# Editing a minibinder against SJCHGC08557

The binder covers a broad, largely helical surface of SJCHGC08557, a flatworm protein. Aromatic and other nonpolar side chains lie there among many lysines and arginines, spread over two stretches that are far apart in the sequence.

Target sequence: MMVKDKNRPKPPMKPYACFVQVIREEHRKKHPTENVIFSEFSKKCAEKWKLMNMEQRKCFEEMAKLDTERFNREMAHYIPPVRMRRGRRRKRIKDPSMPKRSWSAFFFFCDAFRSKIRSEHPDWKVSDIAKELGRRWEECSDKEKYEQRAQNDKLRYEQDMQKYKGWLVCSDKTCSN

The starting minibinder has 74 residues and three helices: GPSGLSFDQQLEALYLQMLEAMPEVKEVEPDISDEQMEEAARAFQEYLRSVPEGAPIQEVQDRLFEIAIDILLT

Predicted structure:
Amino acid sequence: MMVKDKNRPKPPMKPYACFVQVIREEHRKKHPTENVIFSEFSKKCAEKWKLMNMEQRKCFEEMAKLDTERFNREMAHYIPPVRMRRGRRRKRIKDPSMPKRSWSAFFFFCDAFRSKIRSEHPDWKVSDIAKELGRRWEECSDKEKYEQRAQNDKLRYEQDMQKYKGWLVCSDKTCSN
Amino acid sequence: GPSGLSFDQQLEALYLQMLEAMPEVKEVEPDISDEQMEEAARAFQEYLRSVPEGAPIQEVQDRLFEIAIDILLT
């Protein structure tokens, strides 16, 4: 239940993660503005990995080993922050007074139905639940209910941000000008 | 389509794409538990709550991918 320390080194990547990151970087270089459809990308990576021989996979196993060495070096110099233990678990790096972003209508819907779908279909994979959430949202006759909740939450966010911006101006530069 | 989607709708699409992608990852790494899969799903939604309005979609995609790696493949 502890908030992750931003300064803690990232854990070492497994060989498949190294492979996937290489493929992502190559695609980004060739198509820097193209949106990637993650489900199709994930499928292609898995298919390609299954076809790779041991020599090709050893390259990525070596990358993972080097990343483990990176992790070990960084952990050797890492000093856990004592002051971030109990009282700081609910905060990340954000300004503590910054308001939380509003939820979209779809997120209110997902929050209401994800657990329900899992209960109805305990043998379903997460991907099956995701498809069903999308399908039920497309067919939802009560979208206006969720859209109204989202609009209300957006108004709450906007009001909170106006107060927050006023606080920043008063505490920062407006008093010296 | 990109021209017809609001920013929130784009984030919703990314969330569903991430959920649809995870079984392919589990095929390669079968030791991934159902608990890790649920943890990843919750983490995607929690991160997307924190995204500023109008953030570059590529940056959001990159963060979602990093979250998946951190939970499923480390």

Its first helix reaches both stretches, touching target Phe38 and Ser42 in one and Phe106 and Ala130 in the other. The second helix meets target Trp103 and Phe107, while the third helix and tail run from target Arg28 toward Pro11.

Every structure and affinity outcome here is a computed prediction, with no experimental measurement behind it. Each round edits the baseline, meaning the best binder so far, and is compared with it.

## Round 1: Gln17Tyr, Val25Tyr and Asp62Gly

In the binder's first helix, Gln17 rests against target Ile37 and hydrogen-bonds to the backbone of Phe38, while Val25 grazes target Ser42. Asp62, in the third helix, forms salt bridges with target Arg24 and Arg28.

Predicted affinity is lower, and the baseline stays. The variant cannot be placed reliably on the target. Glycine removes a matching charge and tends to destabilize helices, but either bulky tyrosine could also be responsible.

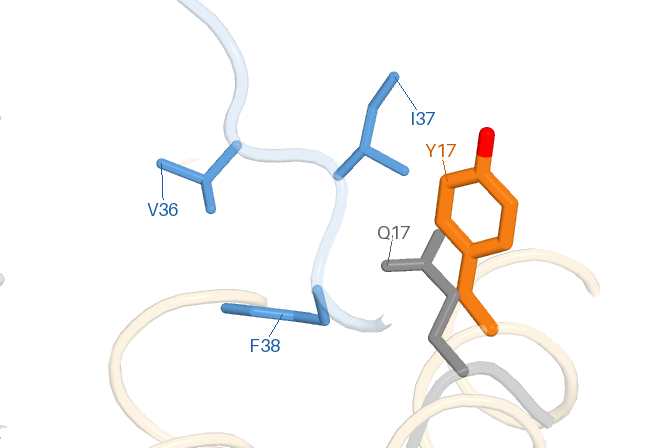
Gln17Tyr beside target Val36, Ile37 and Phe38, with the old side chain gray, the new one orange and target residues blue, as in all the close-ups. Throughout, dashed lines are the polar contacts of just the one model drawn; some don't hold up in repeat predictions, and the text doesn't count them.

## Round 2: Leu19Gln

Binder Leu19, in the first helix, makes nonpolar contact with target Val126 and Ala130.

Predicted affinity is much higher, and this becomes the baseline. The binder shifts, and Gln19 hydrogen-bonds to target Arg118. Binder Leu5 now touches target Lys131, and Gln9 touches target Phe106. Binder Glu12 leaves target Ser104 and Phe106 for Cys110, and Tyr15 loses its hydrogen bond to target Arg114. A polar amide suits an arginine neighbor, though the gain probably reflects the whole rearrangement.

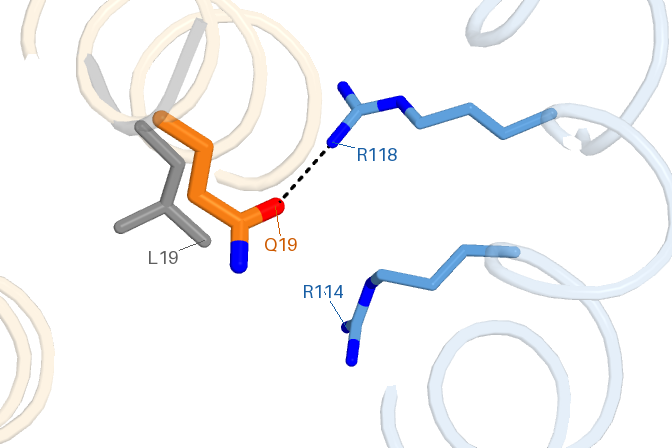
Leu19Gln near target Arg114 and Arg118, with the old binder laid onto the new pose.

## Round 3: Leu72Arg

Near the binder's C-terminus, Leu72 only brushes target Lys14.

The edit leaves predicted affinity far lower and is dropped. No dependable pose emerges. A positive charge near that lysine may be repelled, or the leucine may help hold the binder's own fold together.

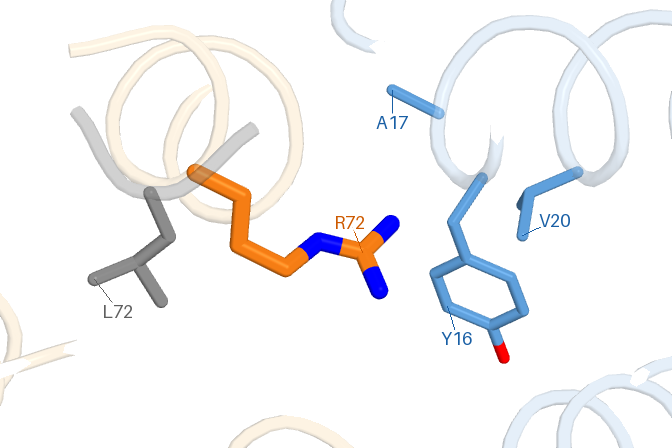
Leu72Arg with target Tyr16, Ala17 and Val20.

## Round 4: Asp8Glu

Early in the first helix, binder Asp8 lies against target Phe106.

Predicted affinity is about the same, so the baseline keeps aspartate. Glu8 retains the contact and reaches target Ser104 with a hydrogen bond, while binder Asp62 gains a salt bridge with target Arg28. Extra contacts do not automatically make a better design.

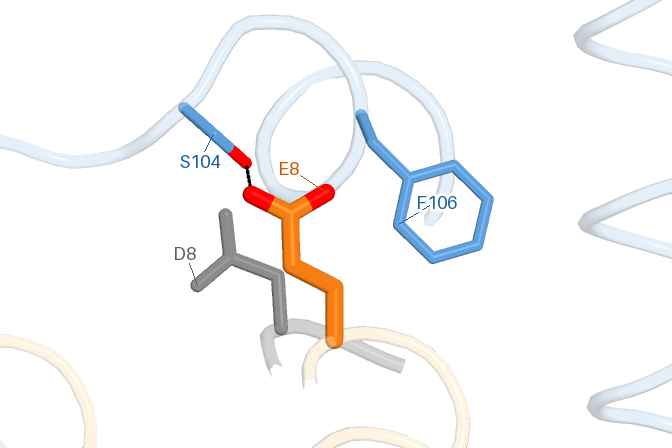
Asp8Glu beside target Ser104 and Phe106.

## Round 5: Met18Trp, Glu39Tyr and Leu73Asp

Binder Met18 leans on target Phe38, and Glu39, in the second helix, has no lasting target contact. In the tail, Leu73 sits against target Tyr16 and Ala17 and shares a backbone hydrogen bond with Lys14.

Together, the edits give much lower predicted affinity, and none is kept. The binding pose is uncertain. Putting a charge on Leu73's nonpolar resting place is a plausible cause, but the added aromatic rings could matter too.

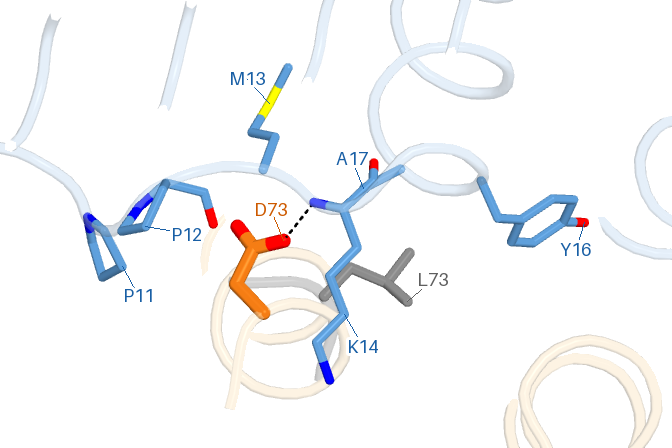
Leu73Asp along target Pro11 through Lys14, Tyr16 and Ala17.

## Round 6: Leu73Glu

This time binder Leu73, which holds the tail against target Lys14, Tyr16 and Ala17, changes alone.

Predicted affinity is far lower, and leucine stays. Glu73 touches target Pro11, which binder Thr74 loses, and the backbone bond to target Lys14 passes to binder Leu72. The tail appears to slip by a residue, perhaps because a carboxylate cannot replace leucine's nonpolar fit.

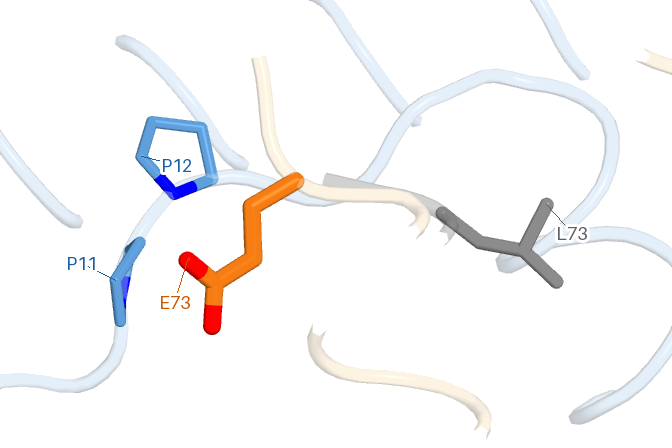
Leu73Glu near target Pro11 and Pro12, with the old binder laid onto the new pose.

## Round 7: Met18His, Glu24Tyr and Gln45Arg

Binder Met18 contacts target Phe38, while Glu24 lies along target Lys43 and hydrogen-bonds to its backbone. Gln45, in the second helix, has no stable partner on the target.

There is little change in predicted affinity, and the baseline stands. His18 still meets target Phe38, Tyr24 covers target Ser42 and Lys43, and Arg45 lies on target Trp103 and Phe107. However, binder Gln19 loses its bond to target Arg118. Gains and losses may cancel, or each edit may matter little.

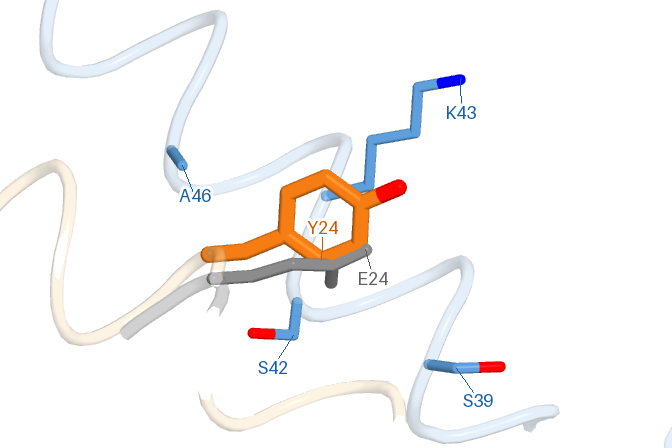
Glu24Tyr among target Ser39, Ser42, Lys43 and Ala46.

## Round 8: Glu39Val

Glu39 sits in the binder's second helix without consistently touching the target.

Valine lowers predicted affinity and is not carried forward. It makes no steady contact either, yet hydrogen bonds vanish between binder Gln19 and target Arg118, and between binder Glu20 and target Ser39. Direct contacts at the edited position do not explain this, so the effect may come through the binder's fold or overall charge.

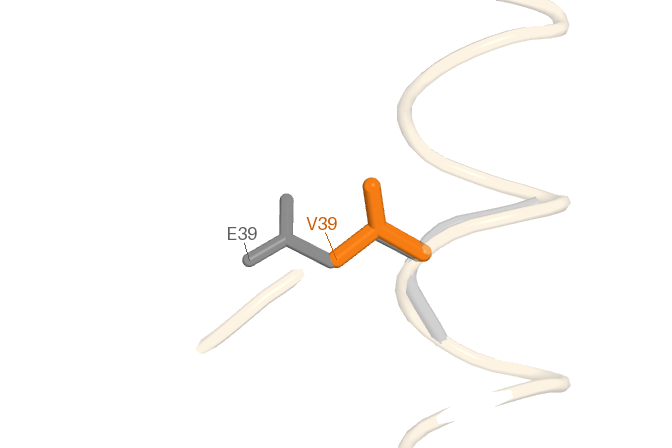
Glu39Val, with the old binder laid onto the new pose and no target residue close enough to draw.

## Round 9: Glu12Gln, Glu46Tyr and Arg49Tyr

Binder Glu12 touches target Cys110 and Leu133 and forms a salt bridge with Arg114. In the second helix, Glu46 skims target Lys100, and Arg49 rests on target Arg101 and Trp103.

Predicted affinity comes out lower, leaving the baseline in place. Gln12 still touches target Cys110 but offers Arg114 only a neutral hydrogen bond. Tyr46 contacts target Lys100, and Tyr49 contacts target Trp103 and Phe107. Removing acidic groups near a basic surface may be costly, though the edits cannot be judged separately.

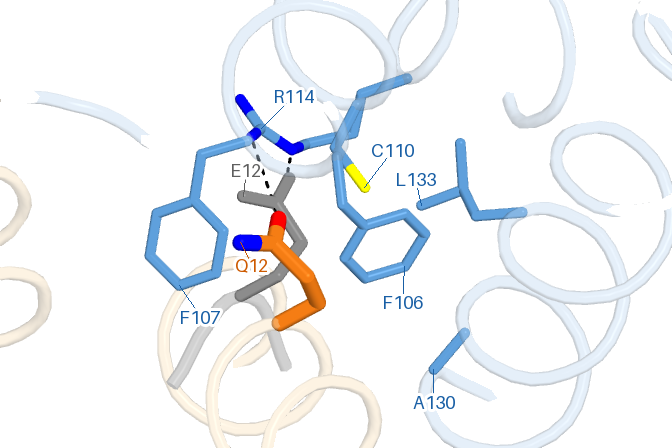
Glu12Gln among target Phe106, Phe107, Cys110, Arg114, Ala130 and Leu133.

## Round 10: Glu29Lys

Binder Glu29, in the loop after the first helix, lies against target Tyr16.

With lysine here, predicted affinity is much lower, and the edit is discarded. No trustworthy pose is found. In the starting complex, Glu29 forms a salt bridge with target Lys14, so repulsion from that nearby charge is a reasonable inference.

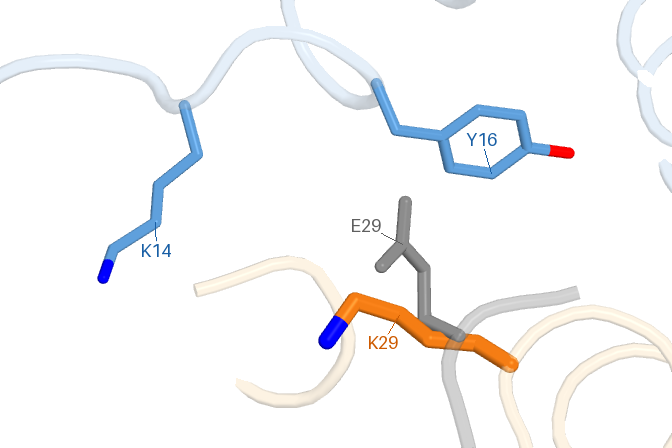
Glu29Lys near target Lys14 and Tyr16.

## Round 11: Glu12Lys

This edit reverses the charge of binder Glu12, which pairs with target Arg114 and touches Cys110 and Leu133.

Predicted affinity is lower, so glutamate remains. Lys12 merely grazes target Phe106, and binder Leu5, Gln9 and Leu16 lose contact with target Lys131, Phe106 and Arg114, respectively. Like round 9, this is consistent with the target's Arg114 favoring an acidic partner.

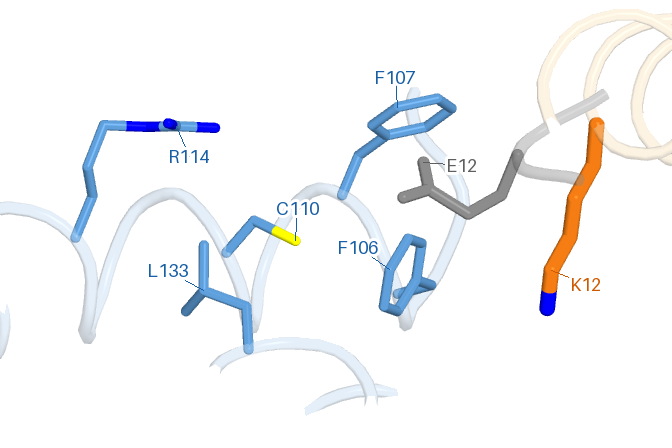
Glu12Lys with target Phe106, Phe107, Cys110, Arg114 and Leu133.

## Round 12: Asp8Glu, Ala13Glu and Glu24Tyr

All these edits fall in the binder's first helix. Asp8 touches target Phe106, Ala13 scarcely reaches target Val126 and Ala130, and Glu24 contacts target Lys43 and bonds to its backbone.

Predicted affinity is higher, and all three enter the baseline. Glu8 stays on target Phe106, the longer Glu13 reaches target Val126 and Ser127, and Tyr24 spreads over target Ser42 and Lys43. Binder Ala21 also gains a backbone hydrogen bond to target Ser42.

Fuller surface coverage may explain the gain. Asp8Glu makes little difference alone, and Glu24Tyr appears in the neutral combination of round 7. That makes Ala13Glu a candidate, but no variant isolates it.

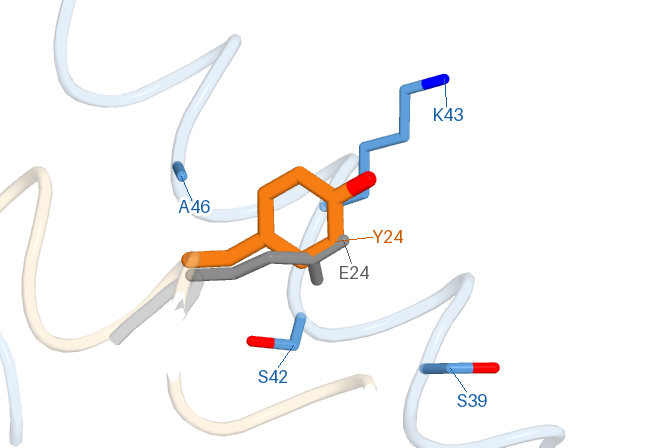
Glu24Tyr beside target Ser39, Ser42, Lys43 and Ala46.

## Round 13: Leu73Phe

An aromatic ring replaces binder Leu73, which rests on target Tyr16 and Ala17 and bonds to the Lys14 backbone.

The result is lower predicted affinity, and the baseline is unchanged. Phe73 keeps those contacts, so they do not explain the loss. Elsewhere, binder Ala21 loses its bond to target Ser42, and Arg49 leaves target Lys100. Shape may matter at position 73 as well as nonpolar character.

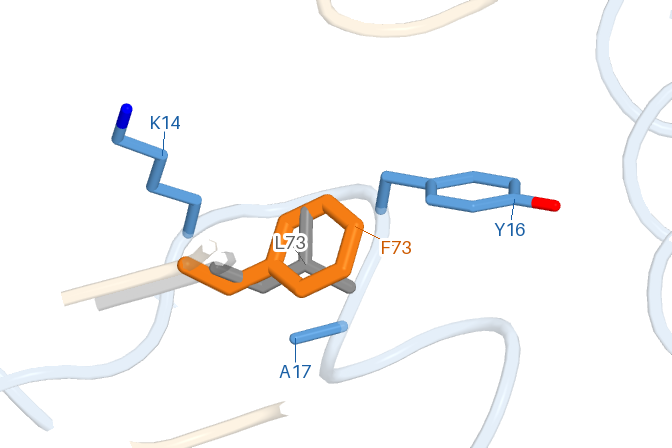
Leu73Phe against target Lys14, Tyr16 and Ala17.

## Round 14: Glu20Asp

Binder Glu20, in the first helix, lies against target Val126.

Shortening it gives higher predicted affinity and a new baseline. Asp20 forms a salt bridge with target Arg118. Since the charge is unchanged, the likely benefit is placement, with the carboxylate meeting an arginine instead of sitting beside a nonpolar valine.

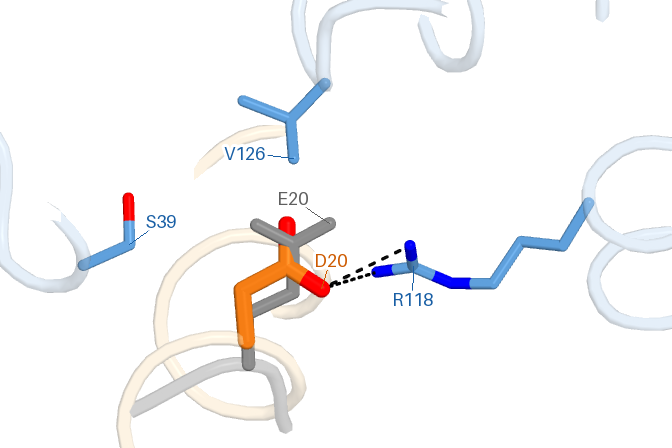
Glu20Asp with target Ser39, Arg118 and Val126.

## Round 15: Tyr47Phe

This edit removes the hydroxyl from binder Tyr47, a second-helix residue with no persistent target contact.

Predicted affinity is essentially unchanged, and tyrosine is retained. Phe47 also stays clear of the target, although binder Leu16 gains a contact with target Arg118. The hydroxyl seems to contribute little.

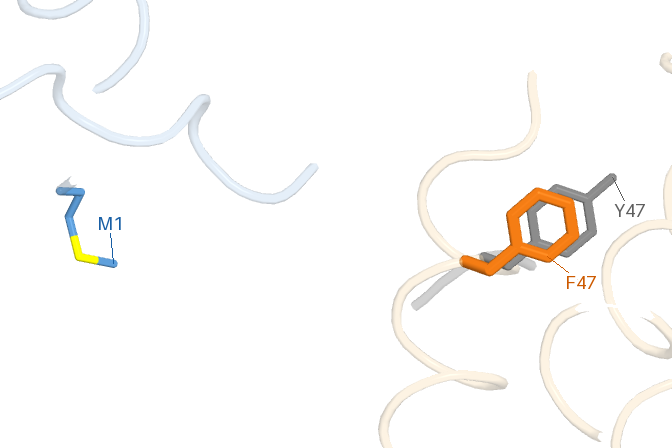
Tyr47Phe with target Met1.

## Round 16: Leu73His

Histidine takes the place of binder Leu73 against target Tyr16 and Ala17, where the tail bonds to the Lys14 backbone.

Predicted affinity is lower, and the edit is set aside. His73 touches target Met13 and gives up leucine's contacts, including the backbone bond. Acidic, polar and aromatic replacements all fare worse, suggesting that this spot favors a branched, nonpolar side chain.

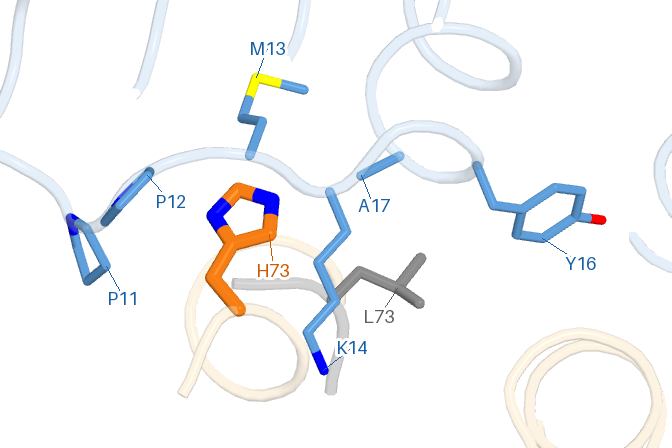
Leu73His along target Pro11 through Lys14, Tyr16 and Ala17.

## Round 17: Tyr15Gln, Leu16Ser and Arg49Met

Binder Tyr15 lies on target Arg114. Leu16 nestles among target Arg114, Val126, Ile129 and Ala130, and its backbone bonds to Arg118. Arg49 contacts target Lys100, Arg101 and Trp103, bonding to the Arg101 backbone.

The combination has lower predicted affinity and is not adopted. None of the new residues holds a steady target contact. The binder shifts, and Glu12 loses its salt bridge with target Arg114. Serine is probably too small and polar for leucine's niche, but the other edits may share the blame.

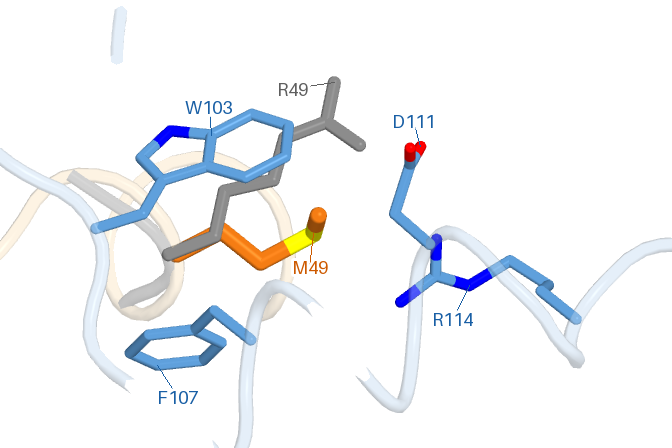
Arg49Met near target Trp103, Phe107, Asp111 and Arg114, with the old binder laid onto the new pose.

## Round 18: Gln9Glu, Gln19Leu and Tyr24Asn

Binder Gln9 touches target Phe106 and Gly134, Gln19 hydrogen-bonds to target Arg118, and Tyr24 covers target Ser42 and Lys43.

Predicted affinity is far lower, so the baseline holds. Glu9 has no lasting contact, although Asn24 hydrogen-bonds to target Ser42 and the Ser39 backbone. The pose shifts, returning Leu19 to target Ala130 and binder Glu12 to target Ser104 and Phe106. This resembles a reversal of round 2 and points toward Gln19Leu, without clearing the other edits.

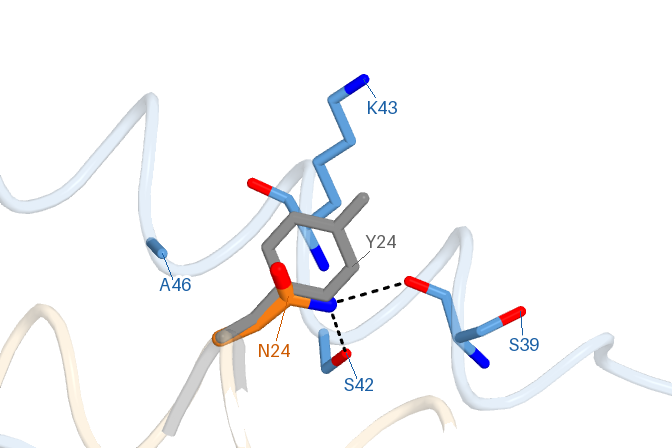
Tyr24Asn among target Ser39, Ser42, Lys43 and Ala46, with the old binder laid onto the new pose.

## The best design

The baseline from round 14 is the best overall: GPSGLSFEQQLEELYLQMQDAMPYVKEVEPDISDEQMEEAARAFQEYLRSVPEGAPIQEVQDRLFEIAIDILLT

It carries Asp8Glu, Ala13Glu, Leu19Gln, Glu20Asp and Glu24Tyr, all in the first helix. Its predicted affinity is much higher than the starting design's, and its interface is modelled with confidence.

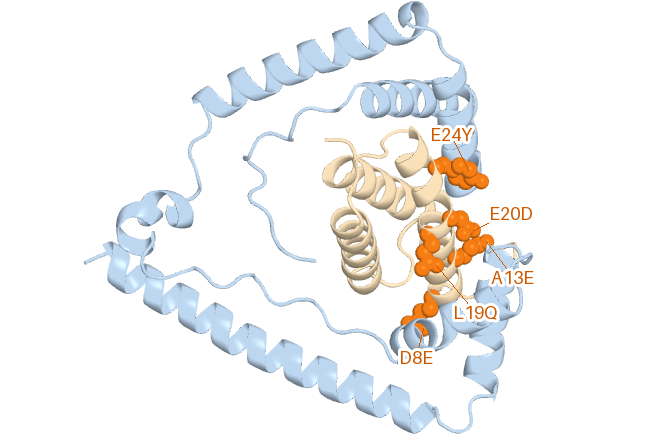
The whole final complex, with the target pale blue, the binder pale orange and side chains that differ from the start as orange spheres.

## What this target wants from a binder

The predictions favor well-placed polar and acidic partners for the target's arginines. Binder Gln19 and the short Asp20 engage target Arg118, while binder Glu12 pairs with target Arg114. Single edits support each of these choices. Binder Asp62 similarly meets target Arg24 and Arg28, though it is never changed alone.

Nonpolar patches appear to need a close fit. The clearest case is leucine at binder position 73, against target Tyr16 and Ala17. In the model, binder Leu16 also fills the niche by target Val126, Ile129 and Ala130, and Phe65 rests on target Val20 and Phe38. The longer Glu8 and Glu13 and the aromatic Tyr24 are favored as a set.

The predictions argue against positive charges at binder positions 12, 29 and 72, acids or rings at 73, and leucine at 19. They also disfavor valine at 39, even though that position makes no steady contact with the target.